# Nanobody interface with an Actinomycetota nucleotidyltransferase domain-containing protein

Target sequence: MRPAAVLERRRAERAGLLASARAFVARLPDALGLRAVAVFGSVARGDFNVWSDVDVLIVAEGLSDDYWSRLAALGDVPSGIEPVVWTSSEWSRQRARGNPIALEAERHGVWLVGSPEQLAV

Starting nanobody, numbered sequentially like the target: EVQLVESGGGLVQPGGSLRLSCAASGVTFGIPGWGWFRQAPGKGREFVATHDIIDNSGRTNYADSVKGRFTISRDNAGNSVYLQMNSLRAEDTAVYYCLFLDTDDDDPPGGRFYWGQGTQVTVSS

All structures and binding outcomes were computed, not measured.

## The surface around target Trp68

The first variant combined G35N in CDR1 with L99F and F113Y in CDR3. Binder Gly35 had grazed target Trp68, Leu99 had packed against it, and Phe113 had rested on target Tyr67, Trp68 and Leu71. The variant was predicted to bind worse than the starting design, which remained the reference. No reliable complex emerged, possibly because larger side chains crowded this hydrophobic patch.

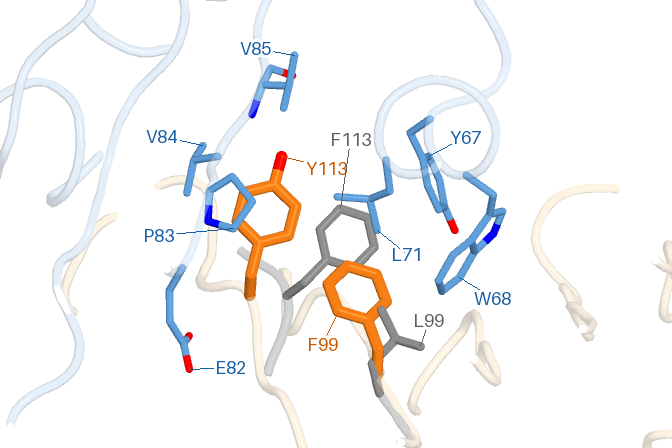
F113Y and L99F near target Tyr67, Trp68 and Leu71, overlaid on the earlier pose, with old side chains gray, new ones orange and target residues blue. Dashes in these pictures mark polar contacts in a single prediction; a bond that most other predictions lack is treated as absent in the text.

T50I in CDR2 came with L99M and D107W in CDR3. Binder Thr50 and Leu99 had contacted target Trp68, while Asp107 had salt-bridged target Arg93 and Arg97 and hydrogen-bonded to Gln94. Predicted recognition was poorer than in the reference. The placement was uncertain, and losing the acidic partner of those arginines was one plausible cause.

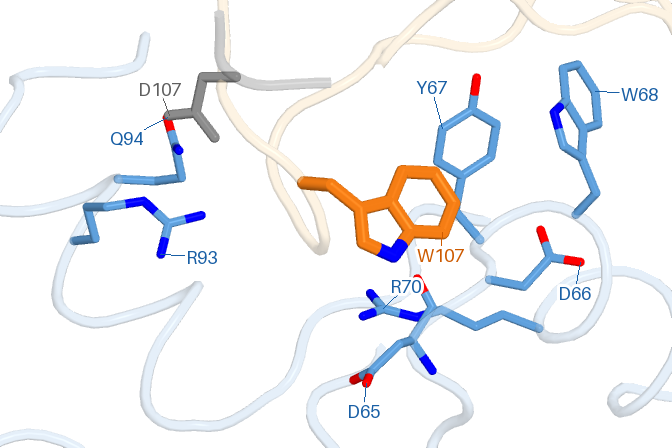
D107W, overlaid on the earlier pose, with target Tyr67, Arg93 and Gln94.

W34D and G111S changed binder residues with marginal contacts: Trp34 in CDR1 to target Trp68, and Gly111 in CDR3 to target Val84, Trp86 and Ile101. Together they compromised predicted affinity. No dependable pose was found, and either mutation might have disturbed the binder's own shape.

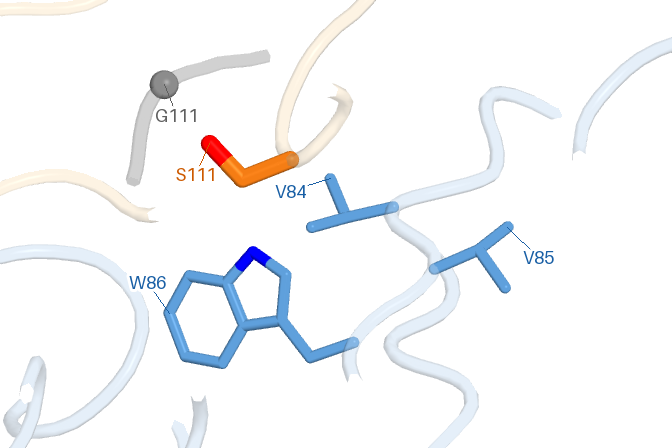
G111S, overlaid on the earlier pose, with target Val84, Val85 and Trp86.

G33V added a branched side chain in CDR1, where glycine had only brushed target Trp68. According to the prediction, it made the binder worse at holding the target. The complex was poorly defined, suggesting that valine was too bulky there or restricted the backbone.

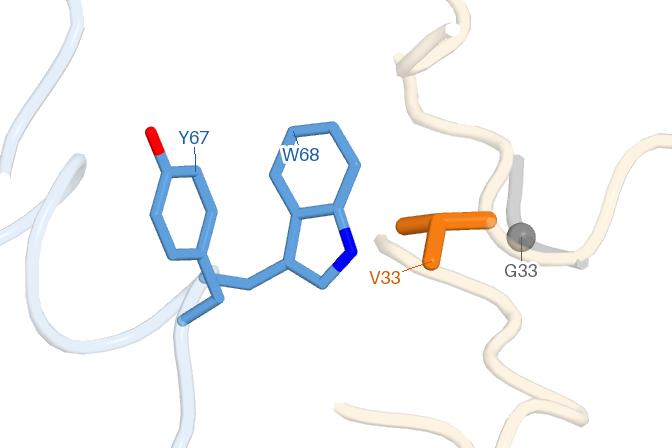
G33V beside target Tyr67 and Trp68.

T50W, D107R and F113I altered binder Thr50 at target Trp68, Asp107 at the target's arginine pair, and Phe113 on target Tyr67, Trp68 and Leu71. The combination reduced modelled affinity and gave no trustworthy pose. Charge repulsion at binder position 107 and disrupted packing were both possible explanations.

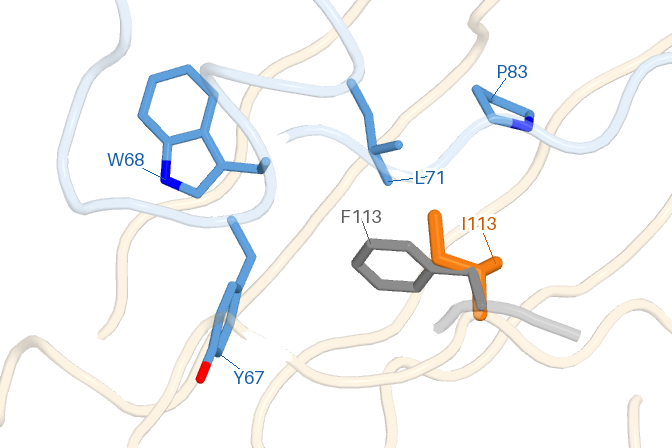
F113I with target Tyr67, Trp68 and Leu71.

## CDR3 between target Tyr67 and Arg97

P32K in CDR1 accompanied L101Y and P109F in CDR3. Binder Pro32 had lacked a stable contact and Leu101 had lain against target Tyr67. Pro109 had touched target Glu90, with a backbone hydrogen bond to Trp86. This variant was predicted to bind better and became the reference.

Binder Tyr101 stayed on target Tyr67, which gained hydrogen bonds from binder Asp52 and the Lys32 backbone but lost binder Pro108. Phe109 kept the proline's contacts and also reached target Asp65, Asp66, Tyr67 and Arg70. Fuller engagement of Tyr67 probably helped, though no single mutation could yet be credited.

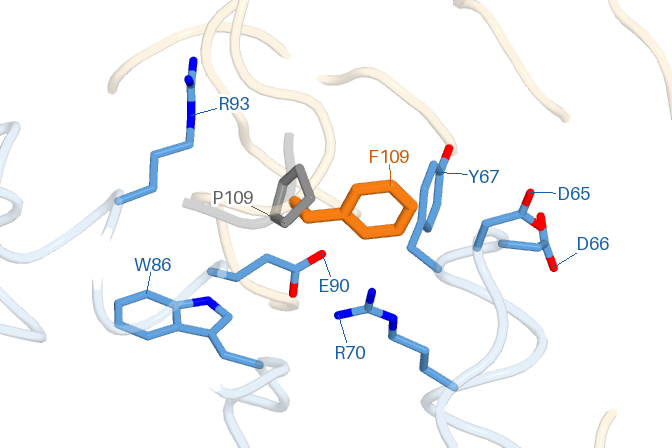
P109F among target Asp65, Tyr67, Arg70, Trp86 and Glu90.

D107E lengthened the binder acid facing target Arg93, Gln94 and Arg97. Predicted recognition was about equal to that of the reference, which was kept. Glutamate preserved the salt bridges and hydrogen bond, so charge seemed to matter more than length.

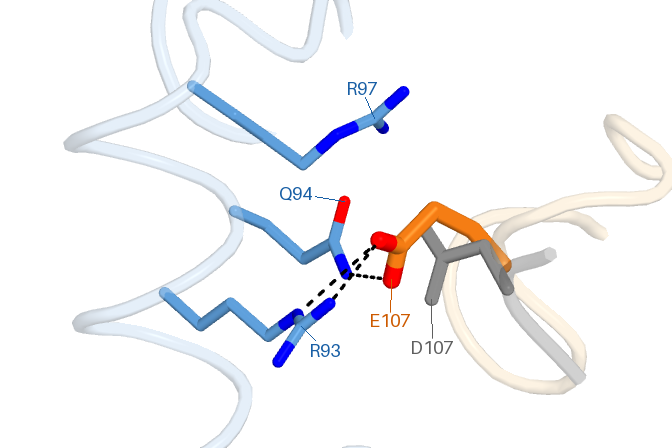
D107E with target Arg93, Gln94 and Arg97.

K32L, D106N and F109S were tried together. Binder Lys32 had bonded to target Tyr67 through its backbone, Asp106 in CDR3 had skirted the target arginines, and Phe109 had spanned target Tyr67 to Glu90. Predicted affinity was roughly conserved, and the reference stood. Binder Leu32 kept the backbone bond, Asn106 made no lasting contact and Ser109 made only faint ones. Framework Trp115 gained a hydrogen bond to target Glu82. The broad packing of Phe109 therefore appeared dispensable.

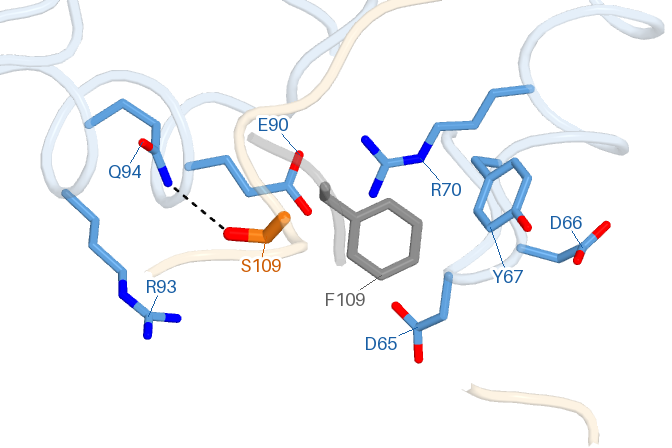
F109S near target Tyr67, Arg70 and Glu90.

D104Y replaced a CDR3 aspartate that had scarcely reached target Arg97. In the model, it made the binder better at holding the target, and it was carried forward. Binder Tyr104 packed on target Arg97 and Asn99. Binder Arg112 gained contact with target Val84, while Asp107 stopped packing on Arg97 but kept its salt bridge. The ring probably supplied a broad face for the arginine to lie against.

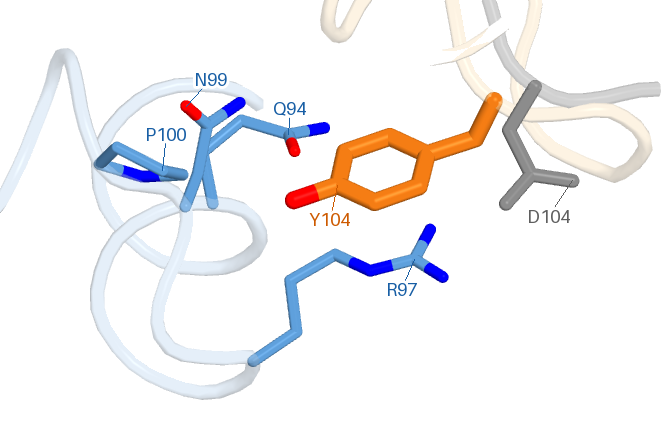
D104Y beside target Arg97 and Asn99.

Y101W and Y104K replaced the binder tyrosines on target Tyr67 and on target Arg97 and Asn99, respectively. The pair reduced predicted affinity sharply, leaving no credible pose. Tryptophan may have been too large, or lysine may have been repelled by Arg97.

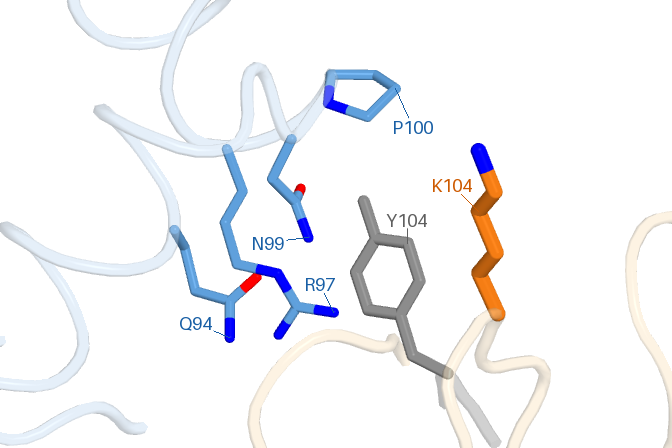
Y104K near target Gln94, Arg97 and Asn99.

L99G, Y104H and F109Y all fell in CDR3. Binder Leu99 had met target Trp68, Tyr104 had covered target Arg97 and Asn99, and Phe109 had touched target Asp65, Arg70, Trp86 and Glu90. The variant was predicted to bind far worse. Its position was unresolved, but removing the leucine could have left a cavity beside Trp68.

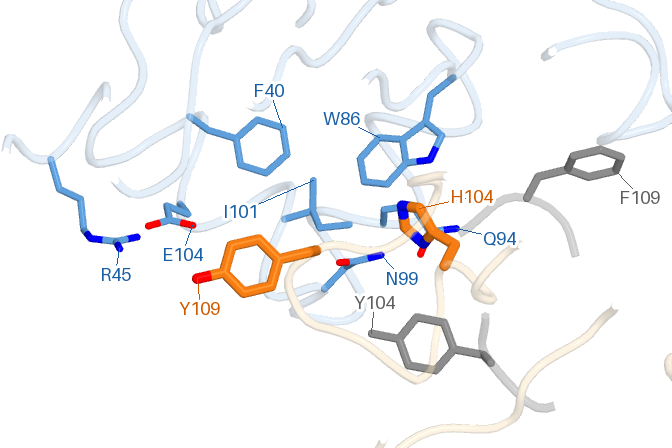
F109Y and Y104H, overlaid on the earlier pose, with target Phe40, Trp86, Gln94 and Asn99.

## The loops facing target Tyr67 and Trp86

I54F enlarged a CDR2 residue that had packed on target Tyr67. Predicted recognition matched that of the reference, which was retained. The phenylalanine only skimmed Tyr67, suggesting that this contact contributed little.

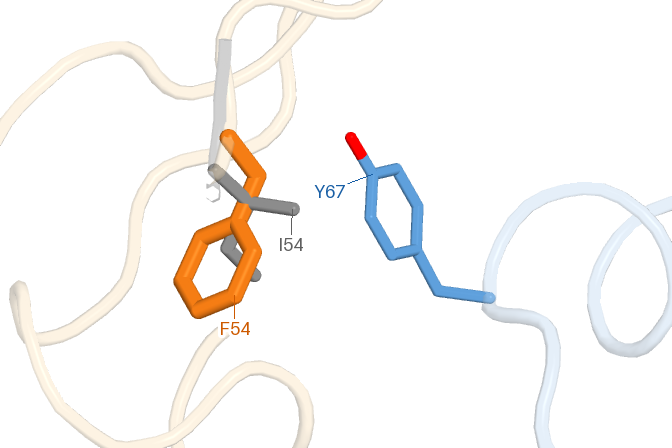
I54F beside target Tyr67.

L99Y, F109W and G110W added bulk to CDR3. Binder Leu99 had contacted target Trp68, Phe109 had lain by target Arg70 and Glu90, and the Gly110 backbone had hydrogen-bonded to target Asn99. Modelled affinity was severely compromised. No convincing complex formed, perhaps because the loop could not accommodate so many large rings.

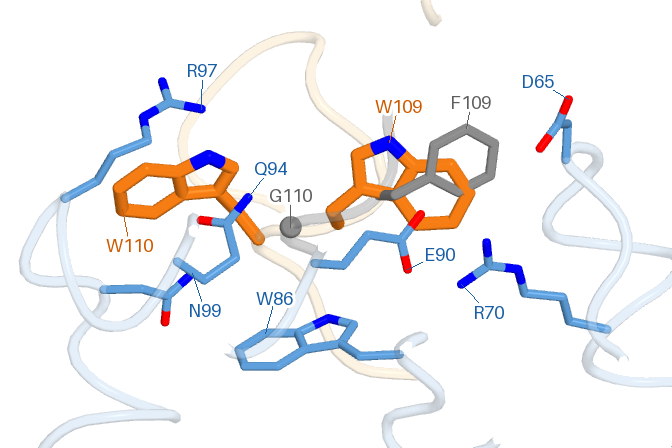
F109W and G110W with target Arg70, Trp86, Glu90 and Asn99.

Y101L restored the binder's original leucine where tyrosine had packed on target Tyr67. By the prediction, this weakened the hold on the target. Leucine still touched Tyr67, but the hydrogen bonds from binder Lys32 to Tyr67 and binder Asp52 to target Trp68 disappeared. Binder Tyr104 shifted from target Arg97 to Gly98 and Pro100. This isolated reversal suggested that Tyr101 helped seat the surrounding loops.

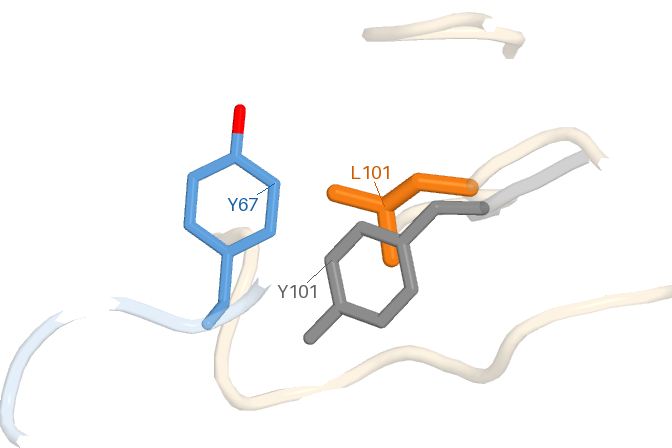
Y101L against target Tyr67.

G33A was paired with F109G. Binder Gly33 had sat lightly against target Tyr67 and Trp68, while Phe109 had packed on target Asp65, Arg70 and Glu90 and bonded to Trp86 through its backbone. The pair enhanced predicted affinity and became the reference.

Binder Ala33 packed on both Tyr67 and Trp68, and Gly109 made little contact. The backbones of binder Gly110 and Gly111 now hydrogen-bonded to target Trp86, while the bonds from Lys32 to target Tyr67 and Gly110 to target Asn99 were lost. A methyl group may have fitted where valine had not, and a more flexible CDR3 may have settled closer to Trp86. The two effects were not separated.

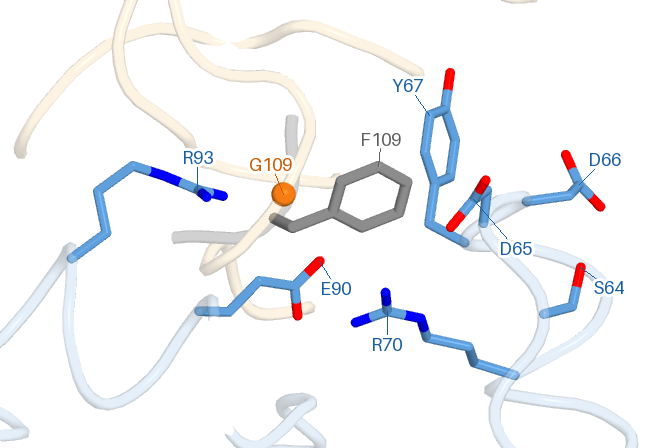
F109G near target Asp65, Arg70 and Glu90.

Y101H, D106M and R112W changed CDR3 again. Binder Tyr101 had rested on target Tyr67, and Asp106 had by now paired with target Arg97. Arg112 had salt-bridged target Asp55 and packed on Val84 and Ile101. The variant was predicted to bind much worse and could not be placed reliably. Losing the charge pairs probably contributed.

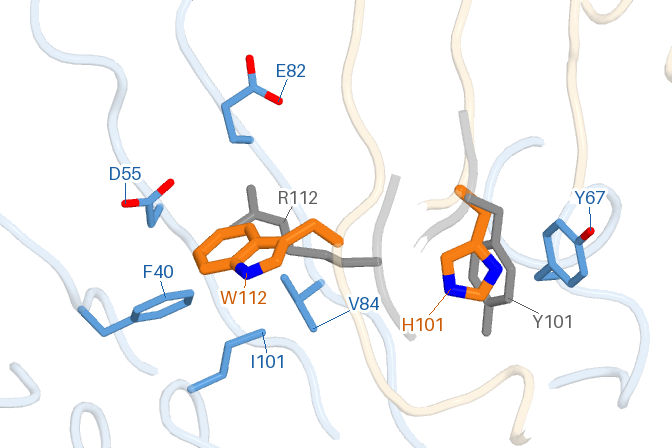
R112W and Y101H with target Asp55, Tyr67, Glu82, Val84 and Ile101.

K32P, T50S and G111A altered binder Lys32, by then at the fringe of target Tyr67, Thr50 on target Trp68, and Gly111, bonded to target Trp86. Predicted recognition was far poorer than in the reference. Binder Ser50 and Ala111 kept their contacts, Pro32 had no steady partner, and Tyr104 gained contacts with target Gly98 and Pro100. However, binder Ala33 and Asp52 lost target Tyr67, and Gly110 lost Trp86. Altered backbone preferences at positions 32 and 111 may have displaced these neighbours.

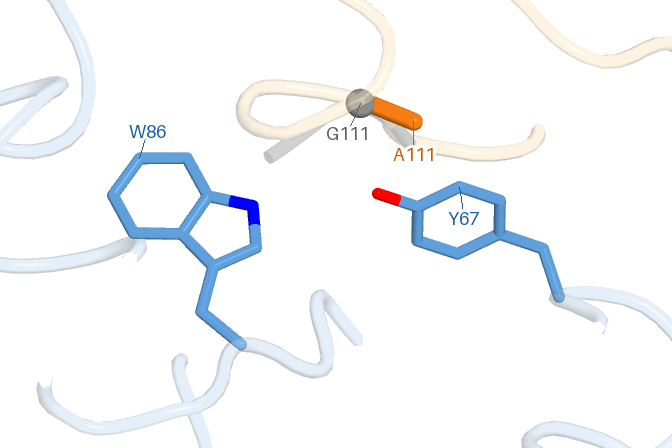
G111A with target Tyr67 and Trp86.

I54F was revisited alongside S57R in CDR2. Binder Ile54 had packed on target Tyr67, and Ser57 had no consistent partner. Predicted affinity was strongly compromised. Binder Phe54 and Pro108 both touched Tyr67 and Arg57 stayed unengaged, so the contacts did not explain the drop. Since I54F had been neutral in an earlier reference, S57R or the combination was the likelier cause.

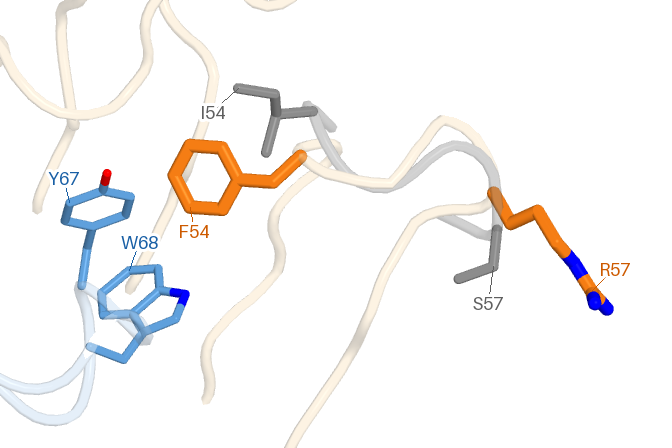
I54F and S57R near target Tyr67 and Trp68.

## The whole interface

The best design was the G33A and F109G variant, differing from the start by P32K, G33A, L101Y, D104Y and P109G. It was predicted to bind far better than the start, with a confidently modelled interface.

Its sequence: EVQLVESGGGLVQPGGSLRLSCAASGVTFGIKAWGWFRQAPGKGREFVATHDIIDNSGRTNYADSVKGRFTISRDNAGNSVYLQMNSLRAEDTAVYYCLFYDTYDDDPGGGRFYWGQGTQVTVSS

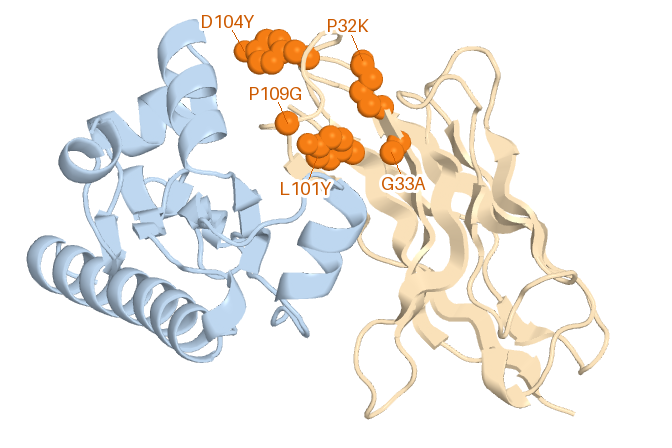
The final complex, with the target pale blue, the binder pale orange and the changed side chains as orange spheres.

The predictions favored close packing around target Tyr67, Trp68 and Leu71. The binder supplied a small Ala33, aliphatic Leu99, and aromatic Tyr101 and Phe113, supported by Thr50 and hydrogen bonds from Asp52. Target Arg93 and Arg97 suited an acid at binder position 107, with Asp106 and the Tyr104 ring also engaging Arg97. Target Asp55 paired with binder Arg112, and target Trp86 suited the backbone of the glycine run at binder positions 109 to 111.

The predictions disfavored valine at binder position 33 and a return to leucine at 101. On evidence from combined mutations only, they also argued against replacing Leu99 or Phe113, removing the charge at 107 or 112, placing lysine at 104 or arginine at 57, and adding side chains at 110 or 111.